# Designing a minibinder against a SpoU-type methyltransferase domain

The target is a tRNA/rRNA methyltransferase SpoU type domain-containing protein from Actinomycetes.

Target sequence: MERDATAWLQRQREVGSAIVGVELTEESIRLAGLAPARTRTVVVLGHEQTGIPPEALDLLGVAVEIPVIGHGASLNVAVAGSLVLYRLAGLS

Starting binder: DPSPGMPLLNFDLEFDEDGKVKEVRVIAFTDSEEIAKEIKKKADEAKAEAKKEAGSDSPLAFLLRLTKLISELMSLLNKGINAVLNPEGEEEEQ

Backbone model:
Amino acid sequence: MERDATAWLQRQREVGSAIVGVELTEESIRLAGLAPARTRTVVVLGHEQTGIPPEALDLLGVAVEIPVIGHGASLNVAVAGSLVLYRLAGLS
Amino acid sequence: DPSPGMPLLNFDLEFDEDGKVKEVRVIAFTDSEEIAKEIKKKADEAKAEAKKEAGSDSPLAFLLRLTKLISELMSLLNKGINAVLNPEGEEEEQ
């Protein structure tokens, strides 16, 4: 069990892993712009209320969003996370 | 004043030489050892079920199961963060 997500993410980045965050921000790219993964890749999902902490956001290589209309923010993260994982695994 | 564990859910994807997914690991950051055990248990159960279902799942069925798994794991993490932020919550108001 890791207690420091930022340190863990930084170690993954240092060994060459791509880091993809699922975050609803204006800096994110849309899912259609995300290429399937070809190298070891870490997908980061944030808490429904607090999102991805700023220190972890700074470590992302890319942030991906899926525009969703509705009120269930926590369901949006689970749906977005599953779609991002499906895309990165090359299953489209 | 140590930060409570950041409630991040991470999926670590490893690929074989053909570019296909070789391994998926679920890594959760929580300060609750009990919640971490439940997350690992659910992730292991989902992995075992995916092995049994290999080749028989439609893409939609697989996606729905993955979404349900992520939702369950996030709910467990939310229990940990809610306990830290509001250890004696009175109501489940928004």
């Amino acid at each position: 069990m890791e207690r420091d997500a930022t340190a863990w993410l930084q170690r993954q980045r240092e060994v060459g892993s791509a880091i993809v965050g699922v975050e609803l921000t204006e800096e994110s790219i849309r899912l259609a712009g995300l290429a399937p993964a070809r190298t070891r890749t870490v997908v980061v999902l944030g808490h429904e209320q607090t999102g991805i902490p700023p220190e972890a956001l700074d470590l992302l290589g890319v942030a991906v969003e899926i525009p969703v209309i509705g009120h269930g923010a926590s369901l949006n993260v689970a749906v977005a996370g599953s779609l991002v994982l499906y895309r990165l695994a090359g299953l489209s | 004043d140590p930060s409570p564990g950041m409630p991040l859910l991470n999926f670590d994807l490893e690929f074989d030489e053909d570019g296909k997914v070789k391994e998926v690991r679920v890594i959760a950051f929580t300060d609750s050892e009990e919640i971490a055990k439940e997350i690992k248990k659910k992730a292991d159960e989902a992995k075992a079920e995916a092995k049994k279902e290999a080749g028989s799942d439609s893409p939609l069925a697989f996606l729905l199961r993955l979404t349900k798994l992520i939702s369950e794991l996030m709910s467990l993490l939310n229990k940990g963060i809610n306990a830290v932020l509001n250890p004696e919550g009175e109501e489940e108001e928004q």

Every structure and effect described here is computed rather than measured.

## F11W+E33Y+I70L

Q: Should the F11W+E33Y+I70L variant be considered a downgrade from the starting binder?

A: Yes, a large predicted downgrade, with no reliable docking. In the starting binder, F11 pairs its backbone with target V43 and rests against L45 and L85. Helical I70 also touches target L45, while E33 has no consistent partner. Tryptophan may crowd this hydrophobic core, but no replacement is isolated.

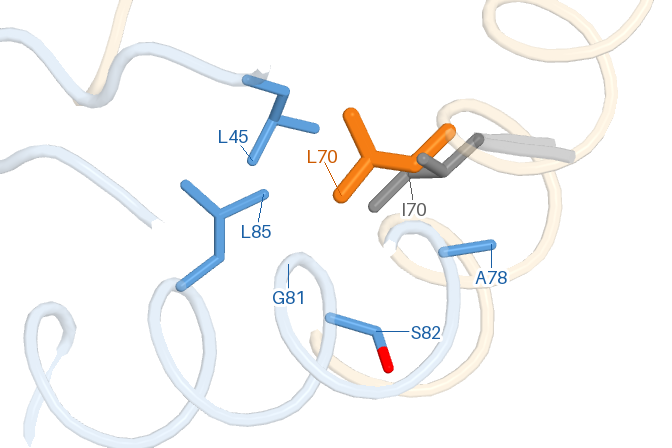
I70L, overlaid on the earlier design's pose near target L45, A78 and S82, with the old side chain gray, the new orange and the target blue. Here and below, any dashes link polar atoms that lie close in one sampled model; the description keeps to bonds found in a majority of the models.

## D12F

Q: Following D12F, how does the binder compare with the running best?

A: It is predicted to bind worse, and its placement becomes uncertain. D12, on the binder's first strand, forms a salt bridge with target R40 and touches V42. Phenylalanine cannot pair with that positive charge, which probably explains the loss.

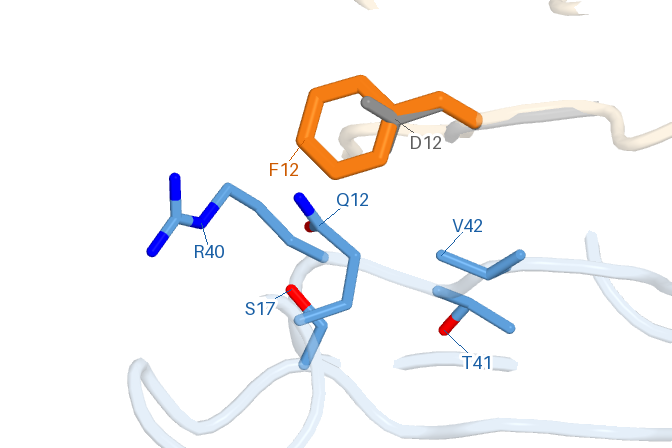
D12F beside target R40, T41 and V42.

## L13E+I27W+F29V

Q: Should L13E+I27W+F29V go into affinity maturation?

A: No; predicted binding falls sharply, and no convincing complex emerges. Binder L13 lies against target L85 and L88, an oily setting for glutamate. On the binder's second strand, I27 and F29 both meet target W8, so resizing them could also spoil the fit.

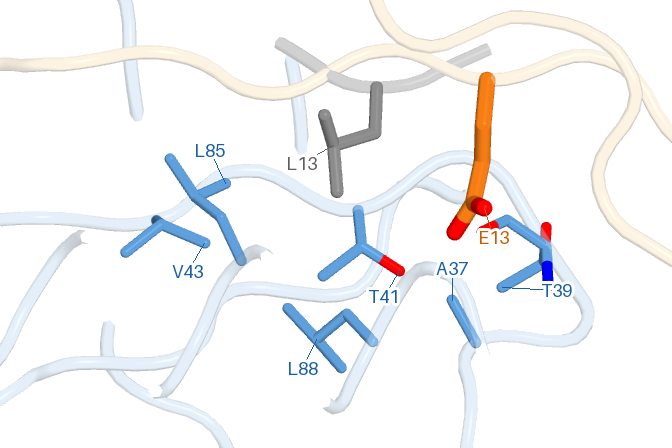
L13E near target T41, L85 and L88.

## D12E+L63R+N78L

Q: How does D12E+L63R+N78L change binding?

A: It severely erodes predicted binding, leaving no dependable pose. D12E keeps the charge facing target R40 but lengthens its reach. On the binder's second helix, L63R puts a charge where leucine meets target L83 and Y86, and N78L removes the group that hydrogen-bonds to target E48. Any of these could contribute.

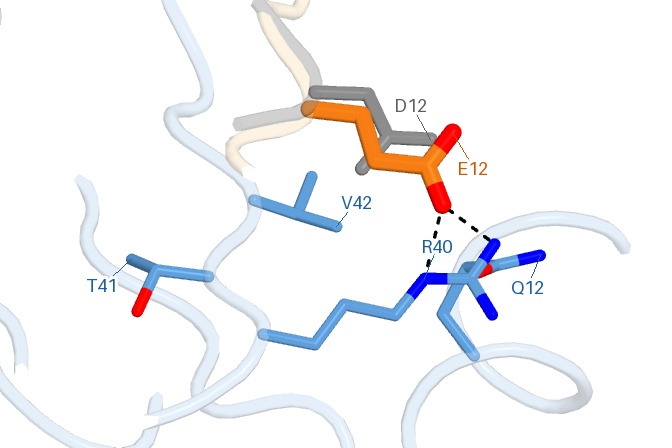
D12E beside target R40 and V42.

## F11V+A28Y+F29W

Q: Is F11V+A28Y+F29W deleterious to binding?

A: Yes, strongly so in the prediction, which cannot settle on a docking. Valine may leave a gap where binder F11 meets target L45 and L85. The other replacements add bulk to A28, which only grazes target E2, and to F29, which already sits against target A5 and W8.

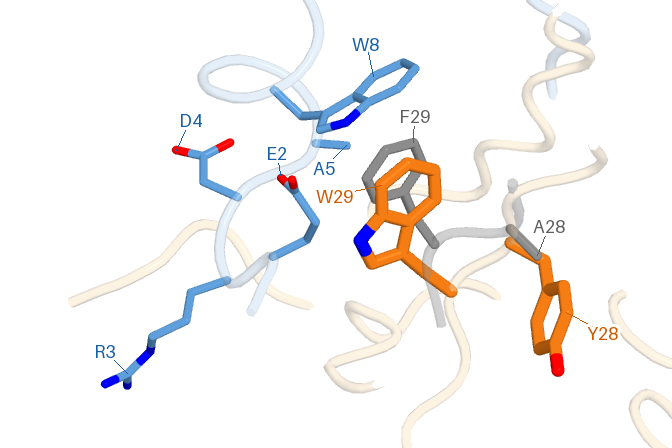
F29W and A28Y near target E2, D4, A5 and W8.

## N10V

Q: Is the N10V variant a downgrade from the running best?

A: No, it is a large predicted upgrade and becomes the running best. N10, on the binder's first strand, holds a polar amide against target W8, V42 and V44. Valine keeps the W8 and V44 contacts, and its nonpolar, strand-favoring side chain probably suits them better. Farther along, binder E14 and F15 pick up target R40 and R38, respectively.

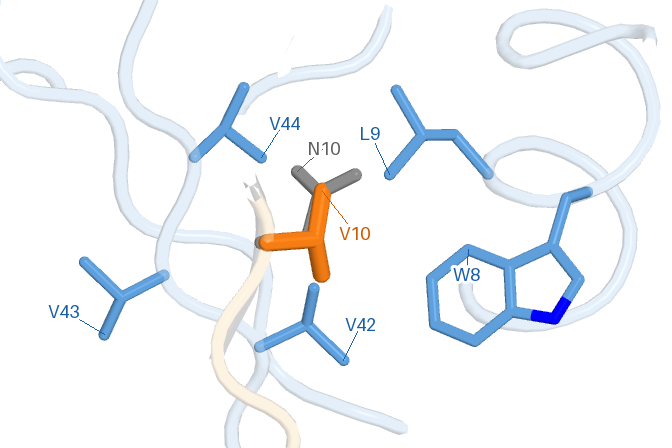
N10V among target W8, V42 and V44.

## V21I+F62W+L66F

Q: With V21I+F62W+L66F, how does binding compare with the running best?

A: It is predicted to be comparable, so the variant is set aside. Binder I21 touches target A89 as valine does. On the second helix, W62 adds target L85 and L91 to its Y86 contact, while F66 keeps L85 but loses S82. The extra bulk seems tolerated without net benefit.

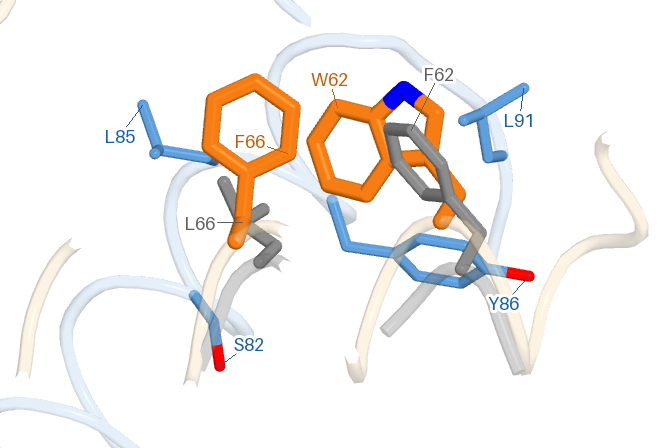
F62W and L66F near target S82, L85, Y86 and L91.

## L8V

Q: Does L8V belong in affinity maturation?

A: It is optional; predicted binding is about the same, and leucine stays. Early in the binder's first strand, L8 touches target V44, and valine meets both V44 and P53. A smaller hydrophobic side chain apparently suffices.

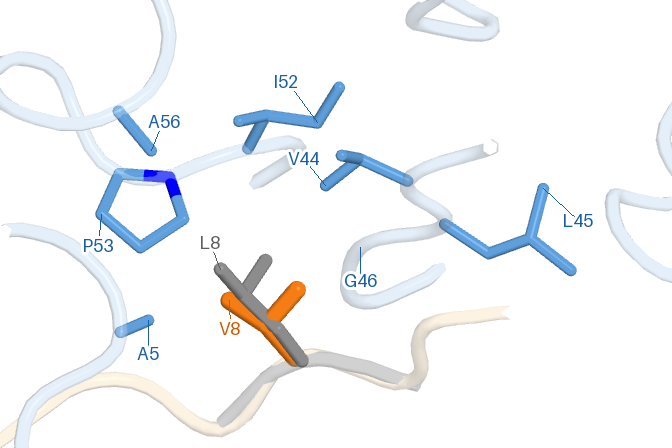
L8V near target V44 and P53.

## L63I

Q: What does L63I do to binding?

A: It leaves predicted binding essentially as is, and is not retained. From the binder's second helix, both isomers contact target L83 and Y86, so the branch position seems to matter little.

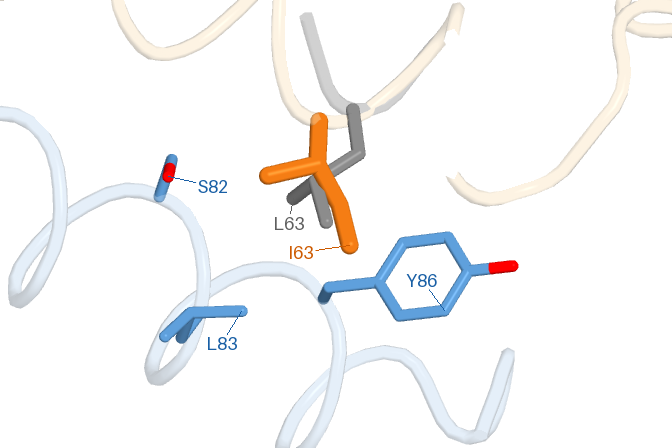
L63I beside target L83 and Y86.

## F15R+P59K+M74A

Q: Does F15R+P59K+M74A harm binding?

A: Yes, the predicted harm is large. Binder R15 keeps phenylalanine's contacts with target A37, R38 and T39 and adds hydrogen bonds to the target backbone. K59 leans on target Y86, while A74 gives up methionine's light touches on target L45, G46 and H47.

The added contacts do not explain the decline. Placing a positive charge near target R38 and R40 may be costly, and binder E14 does lose R40, but the cause is unresolved.

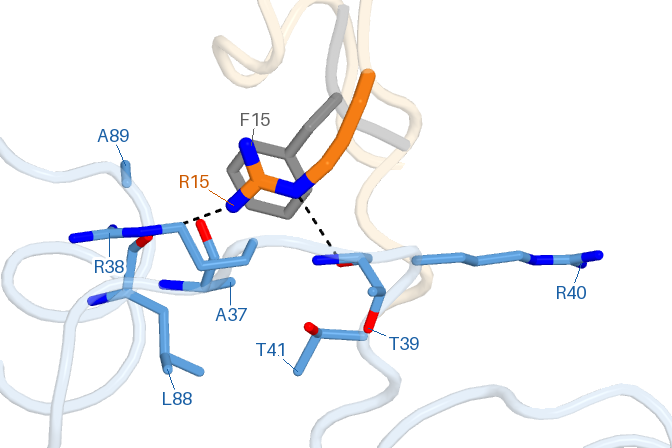
F15R near target A37, R38, T39 and L88.

## M6F+P59S+T67I

Q: Should we count M6F+P59S+T67I as a downgrade?

A: No, it is a predicted upgrade and the new running best, with V10 retained. On the binder's second helix, T67 touches target A78 and V79 and hydrogen-bonds to S82. Isoleucine instead lies against S82, L85 and Y86, while binder L64, I70 and M74 gain target Y86, L45 and A78, respectively.

Binder F6 only brushes target P53, and S59 has no lasting contact. Better hydrophobic packing between the helices is a plausible reason, though T67I is not tested alone.

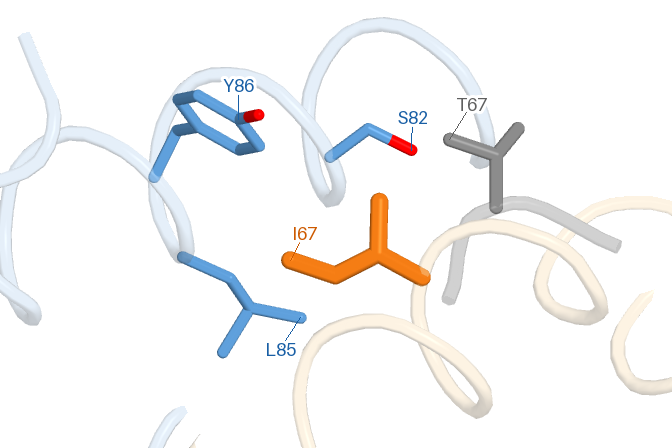
T67I near target S82, L85 and Y86, with the old binder overlaid on the new pose.

## P4E+V10W+M74I

Q: After P4E+V10W+M74I, how does the binder compare with the running best?

A: It is predicted to bind far worse, with no trustworthy pose. Tryptophan may be too large where binder V10 meets target W8. However, P4E also adds a negative charge near target D4, and M74I reshapes a side chain resting on target L45 and A78.

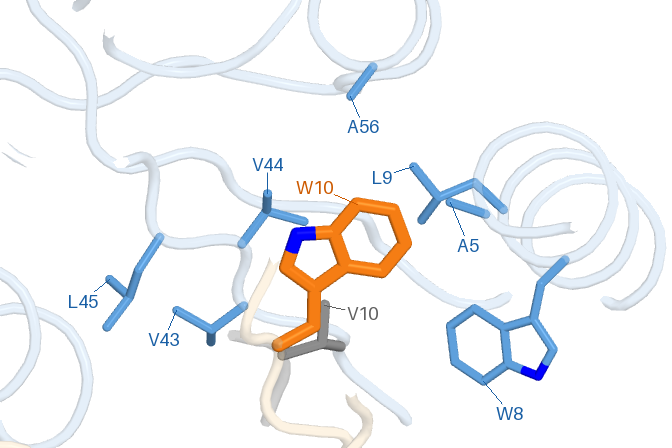
V10W near target W8 and V44.

## E49K+S59P+I70L

Q: Should E49K+S59P+I70L advance to affinity maturation?

A: No; it is expected to weaken binding. Binder position 49 makes no regular contact with either charge. The restored P59 gains a backbone hydrogen bond to target Y86, and L70 trades target L45 for L85. These contacts offer no clear explanation.

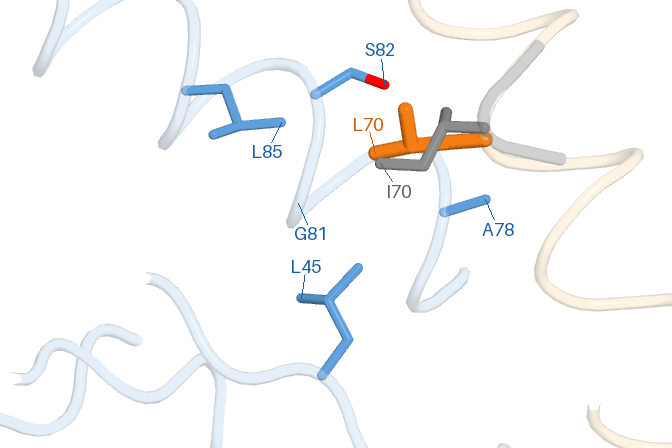
I70L among target L45, A78, G81, S82 and L85.

## L8I

Q: How does L8I change binding?

A: Predicted binding hardly moves, so leucine stays. Binder I8 keeps target V44 and P53 and exchanges I52 for A5. As with valine, this site seems to accept differently shaped aliphatic side chains.

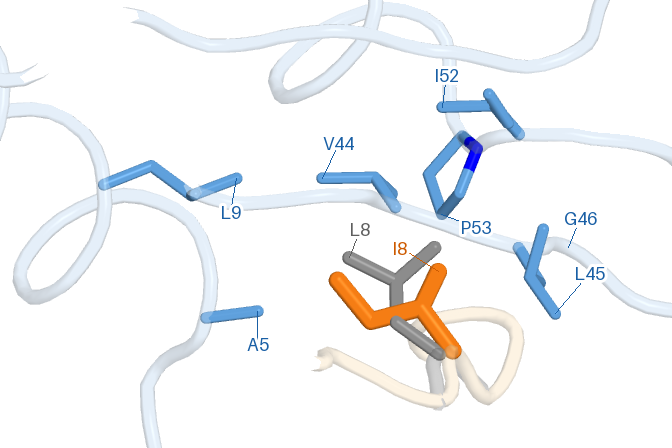
L8I near target A5, V44, I52 and P53.

## L8I+N78H+I81Q

Q: Is L8I+N78H+I81Q deleterious?

A: No, it is predicted to be neutral, and the running best stands. Binder I8 behaves as before. On the second helix, H78 and Q81 both still touch target H47. Position 78 loses its hydrogen bond to the backbone of target E48, while Q81 gains one to target T50, perhaps an even trade.

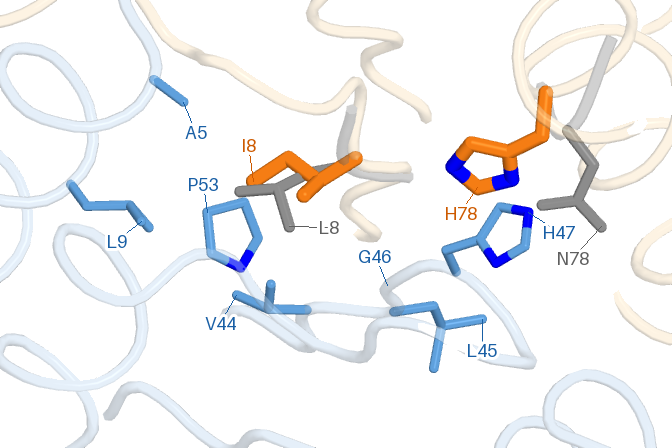
L8I and N78H near target V44, H47 and P53.

## I67L+I70T+L77R

Q: Is I67L+I70T+L77R a downgrade from the running best?

A: Yes, a large one by prediction. Binder L67 retains isoleucine's partners, and R77, replacing a leucine with no firm contact, hydrogen-bonds to the backbone of target L45 and G46. T70 bonds to target S82 but loses L45 and G81. The new polar bonds may not repay the lost hydrophobic packing, though the replacements cannot be separated.

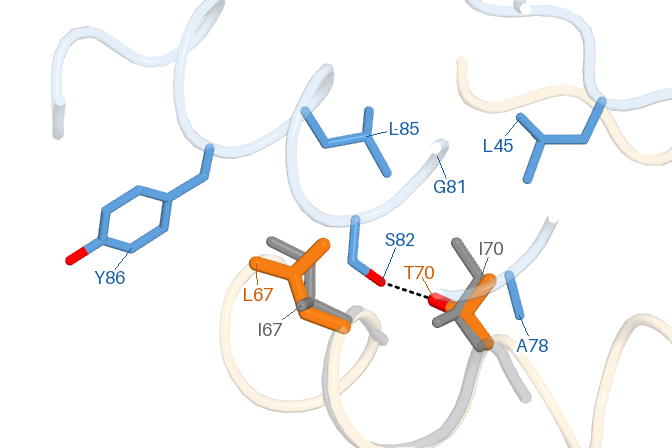
I70T and I67L near target L45, A78, S82 and Y86.

## I70L

Q: With I70L alone, how does the binder compare with the running best?

A: It is predicted to bind comparably, and isoleucine stays. Binder L70 keeps target L45, A78 and G81, losing S82. This suggests that the decline with E49K+S59P+I70L comes from the other replacements or from the combination.

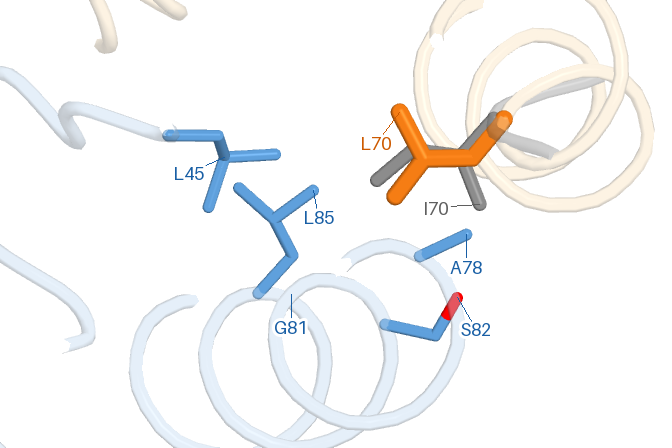
I70L beside target L45, A78, G81 and S82.

## What the target wants from a binder

The best design overall carries M6F+N10V+P59S+T67I and is predicted to bind far better than the start, with a confidently modelled interface.

Final binder: DPSPGFPLLVFDLEFDEDGKVKEVRVIAFTDSEEIAKEIKKKADEAKAEAKKEAGSDSSLAFLLRLIKLISELMSLLNKGINAVLNPEGEEEEQ

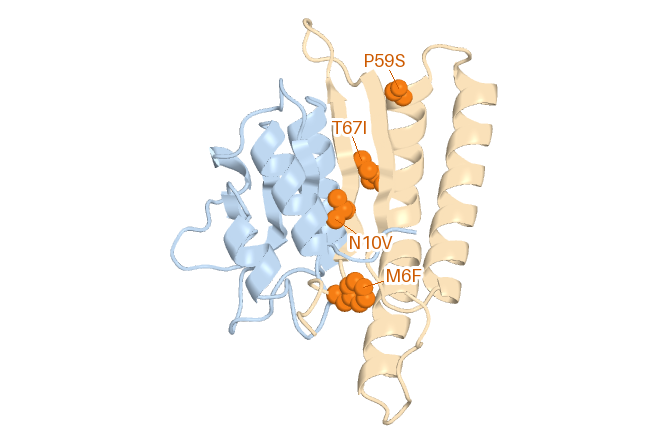
The final complex, with the target pale blue, the binder pale orange and side chains differing from the start as orange spheres.

The predictions favor a binder strand whose L9, F11 and L13 pair backbones with target L45, V43 and T41. Along it, they favor compact, nonpolar valine at 10 against target W8, and aspartate at 12 facing target R40. Binder F11 rests on target L45 and L85, F15 on A37, R38 and L88, and I27 and F29 on W8. Position 8 accepts leucine, isoleucine or valine.

On the binder's second helix, they favor hydrophobic side chains: isoleucine at 67 against target L85 and Y86, isoleucine or leucine at 70, and methionine at 74 against target L45 and A78. Positions 78 and 81, beside target H47, tolerate polar residues.

The clearest replacement to avoid is D12F, which removes the salt bridge. Resizing F11 or F29, tryptophan at 10, and charged or polar residues at 13, 15, 63 or 70 also look unfavorable, although that evidence comes only from combined replacements.